Computed single-mutation effects in a minibinder against a PadR N-terminal domain

Target, a PadR N-terminal domain-containing transcription regulator from Enterobacterales: MKQHPTYTSSDDQTARAGGCSGRRKRREKMLEASEIRLLMLHFLAQNAAHGYELIKSVEELSKGEYSPSPGIIYPNLTLLEEMEAIQVVDAQATRKAYRLTAAGEAQLAENRETVTSLITRLSTLAILVNNRSIPAVEQAIHGLKVALNRRLAQEDISEAALQTLIKALHDAAEKITHS
Starting binder, a 69-residue minibinder: GDDDKDEELAINFVEPVVEMMERGNYDVDDIEEDIEFIEKMLEKTESEKARKALQKAIEMLKEMKKELQ

The target belongs to a family of DNA-binding transcription regulators. The binder sits on a patch whose centre is largely nonpolar: A33 and I36 on one target helix, then P70, G71, I72, Y74, P75 and L79 on another. Charge surrounds this centre, with R95 and K96 in a loop and E82 further along the second helix. The binder covers the patch with three helices. In helix 1, L9, F13, V17 and M20 pack against Y74, P75, G71 and P70, while E8 and E15 pair with K96 and R95. In helix 2, D34 hydrogen-bonds to S69, and F37, I38 and M41 cover the nonpolar centre. In helix 3, L54 and A57 reach P75, and K49 pairs with E82. Whether an effect is called good or bad rests on a structure prediction model's scoring of the interface, not on a measurement, and the structures are computed too. Each mutant is compared with the template, the best design so far, which at the outset is the starting binder.

The L9Y mutant is far less likely to bind, by the model. In the template, L9 in helix 1 packs on Y74 of the target. Y9 loses that packing and makes only slight contact with T78, while the neighbouring P16 and Y26 shift their contacts. The larger, more polar tyrosine probably fits this spot poorly. The template is unchanged.

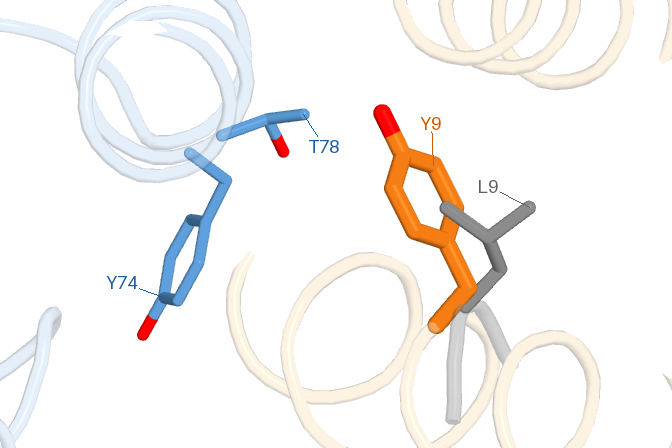
Close-up of L9Y, with target residues Y74 and T78. In every panel, a dashed line is a polar contact in that particular model; a bond that most other predictions lack is treated as absent in the text.

P16A, also in helix 1, is predicted to be strongly deleterious. P16 has no steady contact in the template, whereas A16 packs on P70 and Y74, so the mutated position itself gains. The cost appears nearby: I11 loses T94 and R95, and N12 loses its packing on K96. Those losses may outweigh the gain, though the contacts alone do not settle it. The template stays as it was.

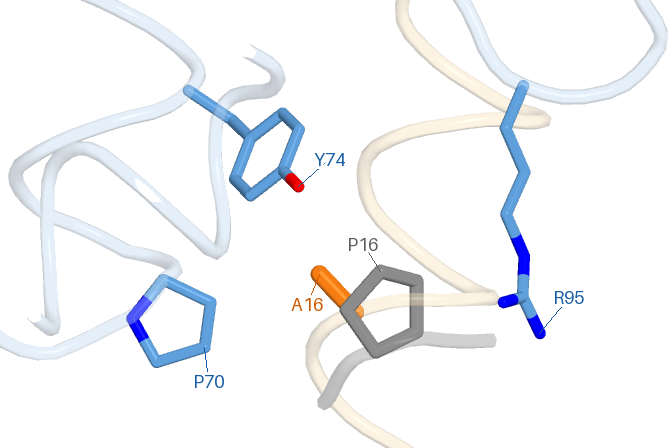
Close-up of P16A, with target residues P70, Y74 and R95.

M20Y is predicted to be beneficial. Near the end of helix 1, M20 packs on P70 of the target; Y20 keeps that contact and adds I55. The salt bridge between E15 and R95 drops out of the model, but the mutant still comes out ahead. A likely reason is that the broad aromatic ring covers more of this nonpolar surface than methionine does. The M20Y mutant becomes the template.

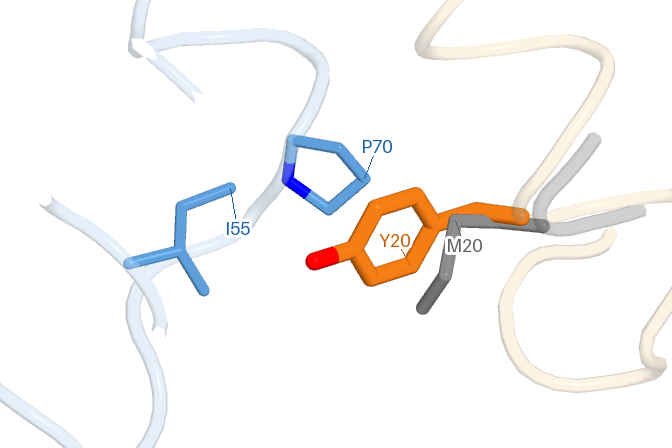
Close-up of M20Y, with target residues I55 and P70.

With N12R, the design is far less likely to bind, by the model. N12 packs on Y74 and K96, and its side chain hydrogen-bonds to the backbone of K96. R12 keeps only the packing on K96. Bringing a positive side chain up to a target loop that already carries R95 and K96 is probably unfavourable, and the hydrogen bond is lost as well. The template keeps N12.

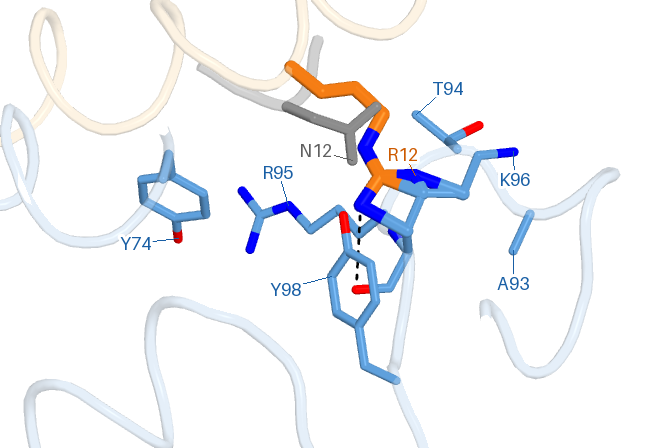
Close-up of N12R, with target residues Y74, A93, T94, R95, K96 and Y98.

The K49I mutation, in helix 3, is predicted to be deleterious. K49 both packs on E82 of the target and forms a salt bridge with it. I49 still packs there but cannot pair with the charge. An uncharged side chain against a lone glutamate is a plausible reason for the drop. K49 remains in the template.

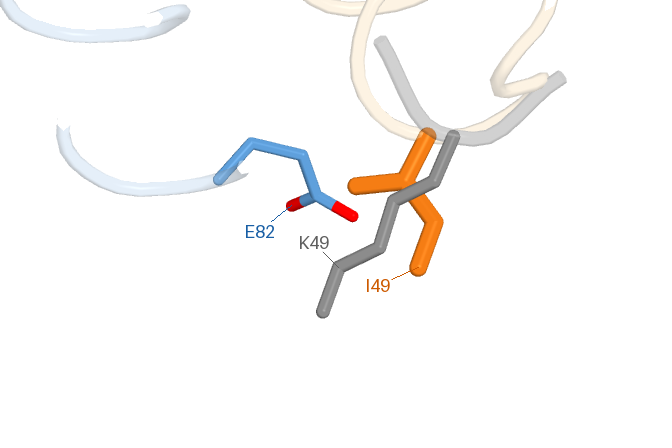
Close-up of K49I, with target residue E82.

For L54Y the predicted effect is strongly deleterious. L54 of helix 3 packs on P75 and L79, in the nonpolar centre of the site. The model does not settle on a reliable placement for the mutant, so there are no new contacts to interpret. One possibility is that tyrosine is too bulky for the space leucine fills. The template is not changed.

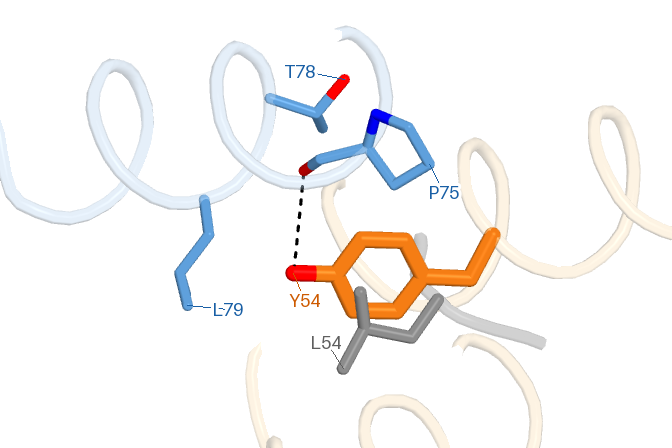
Close-up of L54Y, with target residues P75, T78 and L79.

P16A comes up again, now in the template that carries Y20, and this mutant is less likely to bind, by the model. P16 makes only slight contact with R95, and A16 again packs on P70 and Y74. Once more helix 1 pays elsewhere: I11 loses T94, N12 loses K96, and Y26 trades P70 for S69. As before, added contact at position 16 does not offset the change, perhaps because its neighbours lose theirs. P16 stays.

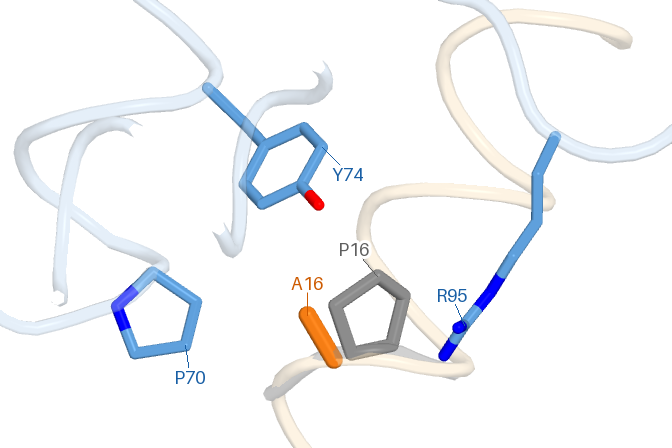
Close-up of P16A in the template with Y20, with target residues P70, Y74 and R95.

The A57M mutant is more likely to bind, by the model. In helix 3, A57 only grazes P75; M57 packs on both P75 and Y74. L9 and N12 give up their packing on Y74, while the salt bridge between E15 and R95 returns and the backbone of I11 hydrogen-bonds to R95. The longer nonpolar side chain probably fills space that alanine leaves open. The template now carries both Y20 and M57.

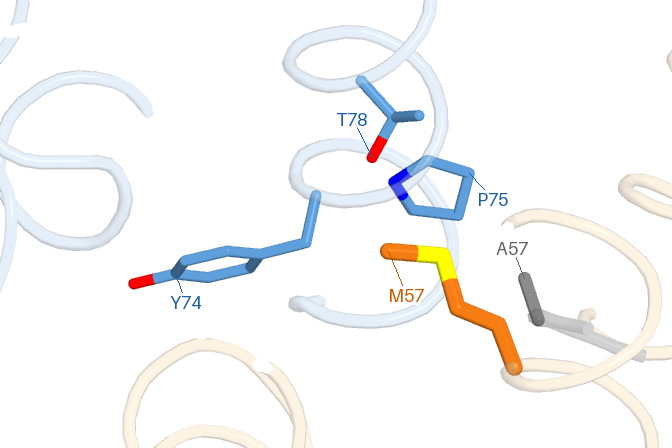
Close-up of A57M, with target residues Y74, P75 and T78.

F13M, in the middle of helix 1, is predicted to be deleterious. M13 packs on the same three target residues as F13: G71, Y74 and P75. The listed losses lie next door, where I11 loses T94 and its backbone hydrogen bond to R95, and the side chain of N12 loses its hydrogen bond to the backbone of T94. Losing the aromatic ring may also weaken the packing against Y74 and the proline. The template keeps F13.

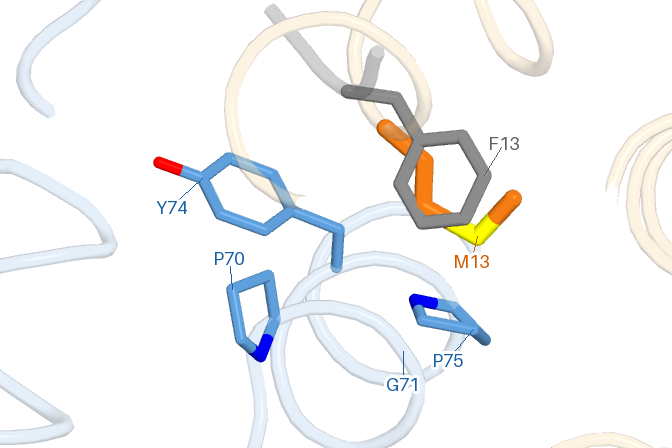
Close-up of F13M, with target residues P70, G71, Y74 and P75.

D34E keeps the charge and lengthens the side chain, and it is predicted to be strongly deleterious. D34, in helix 2, hydrogen-bonds to S69 of the target and packs on G71. The mutant gets no reliable placement from the model. The extra length of glutamate may not suit a spot this close to the target, but without a dependable pose that is only a guess. D34 is retained.

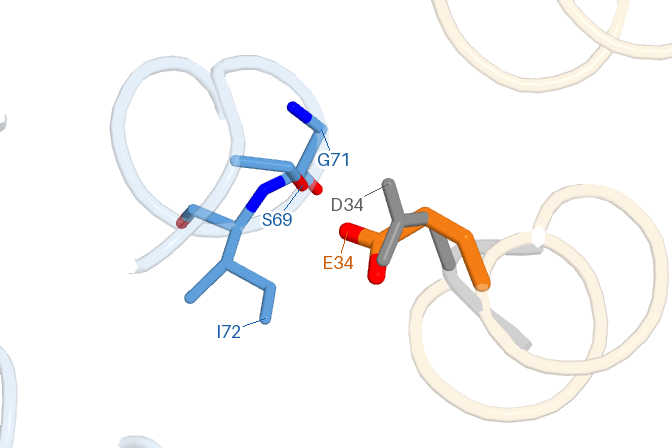
Close-up of D34E, laid onto the earlier design's pose, with target residues S69, G71 and I72.

E32D, also in helix 2, is predicted to be neutral. Neither E32 nor D32 has a steady contact with the target, and both carry a negative charge, so little change is expected. The template keeps E32.

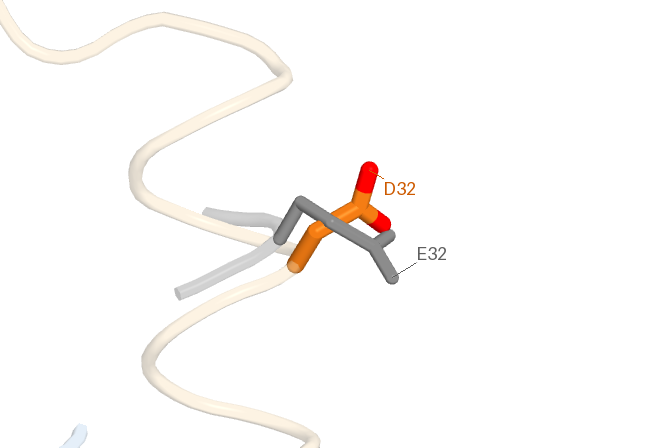
Close-up of E32D, where no target residue is close enough to be drawn.

The mutant with E8I is less likely to bind, by the model. E8, near the start of helix 1, packs on K96 of the target; I8 makes no steady contact at all. Isoleucine has no charge to offer the lysine, which probably explains why the interaction disappears. The template is kept.

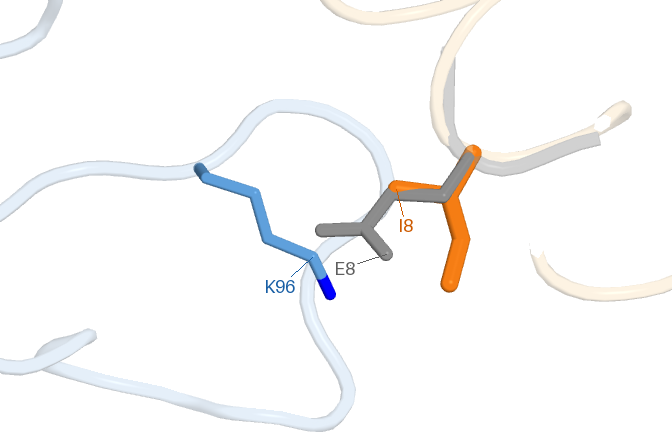
Close-up of E8I, with target residue K96.

Y26H is predicted to be strongly deleterious. Y26, in the loop between helices 1 and 2, packs on S69. H26 packs on S69 and P70, so the local contacts do not explain the result. The binder as a whole shifts on the target, however, and M57 loses its packing on Y74. Histidine is smaller and more polar than tyrosine, and may hold the loop in place less well. Y26 stays in the template.

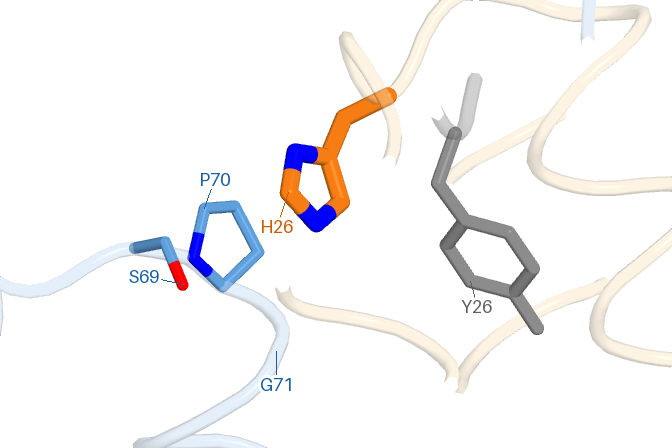
Close-up of Y26H, the old binder laid onto the new pose, with target residues S69, P70 and G71.

By the model, I38Y makes the design far less likely to bind. I38 packs on P75 from helix 2, and no trustworthy pose emerges for the mutant. As with the tyrosine at position 54, the added bulk is a reasonable suspect, though no contacts are available to confirm it. The template is unaltered.

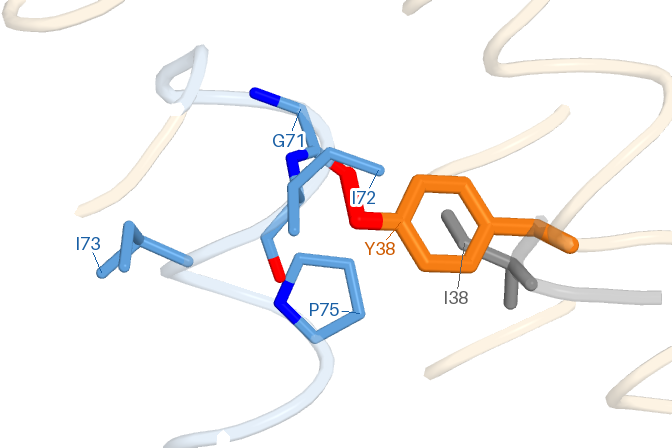
Close-up of I38Y, with target residues G71, I72, I73 and P75.

V17I is predicted to be neutral. V17 packs on P70 from helix 1, and I17 adds G71. Around it, L9 and N12 regain Y74, while N12 loses its hydrogen bond to the backbone of T94, P16 loses Y74, and Y20 loses a hydrogen bond to S67. These gains and losses may roughly cancel. The template keeps V17.

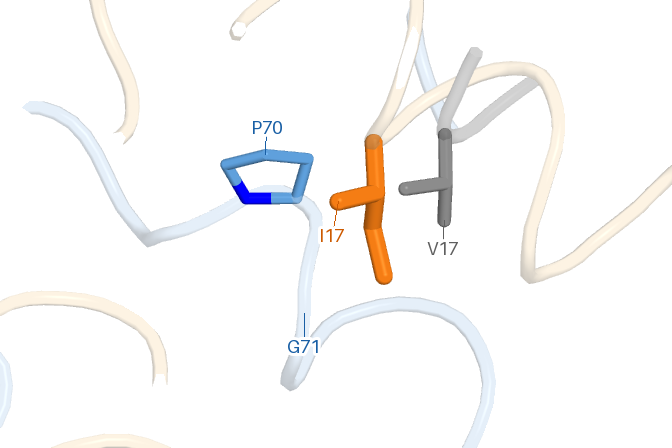
Close-up of V17I, with target residues P70 and G71.

The best design is therefore the starting binder with M20Y + A57M, and it is far more likely to bind than the start, by the model, which is confident of its pose.
Final binder: GDDDKDEELAINFVEPVVEYMERGNYDVDDIEEDIEFIEKMLEKTESEKARKALQKMIEMLKEMKKELQ

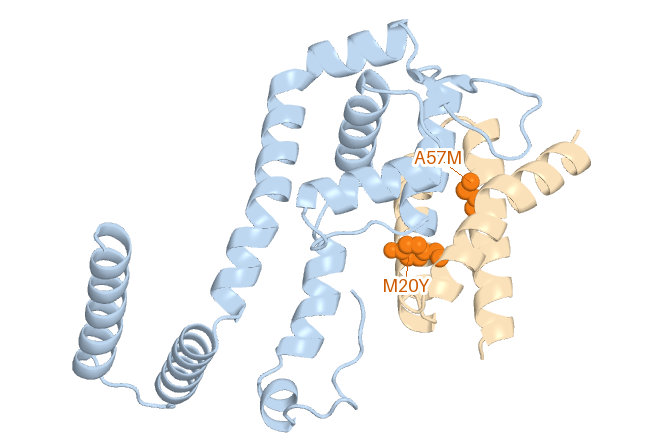
The whole final complex, target in pale blue and binder in pale orange, with the side chains that differ from the start as orange spheres.

For this target, the predictions favor a nonpolar core with well-placed charge around it. Against P70, position 20 does better with tyrosine than with methionine, and position 17 accepts valine or isoleucine equally. Against Y74 and P75, position 57 gains from methionine over alanine, and position 13 favors phenylalanine over methionine. Size has limits: tyrosine is strongly disfavored at 9, 38 and 54, where leucine or isoleucine serves better. Near R95 and K96, the model favors glutamate at 8 and asparagine at 12, and disfavors arginine at 12. Lysine at 49 suits E82 better than isoleucine does. Beside S69, aspartate at 34 is preferred to glutamate and tyrosine at 26 to histidine, for reasons the contacts leave open. Proline at 16 is worth keeping, since alanine is predicted to do worse in two templates despite touching more of the target. More contact at one position is therefore not enough; its neighbours have to keep theirs.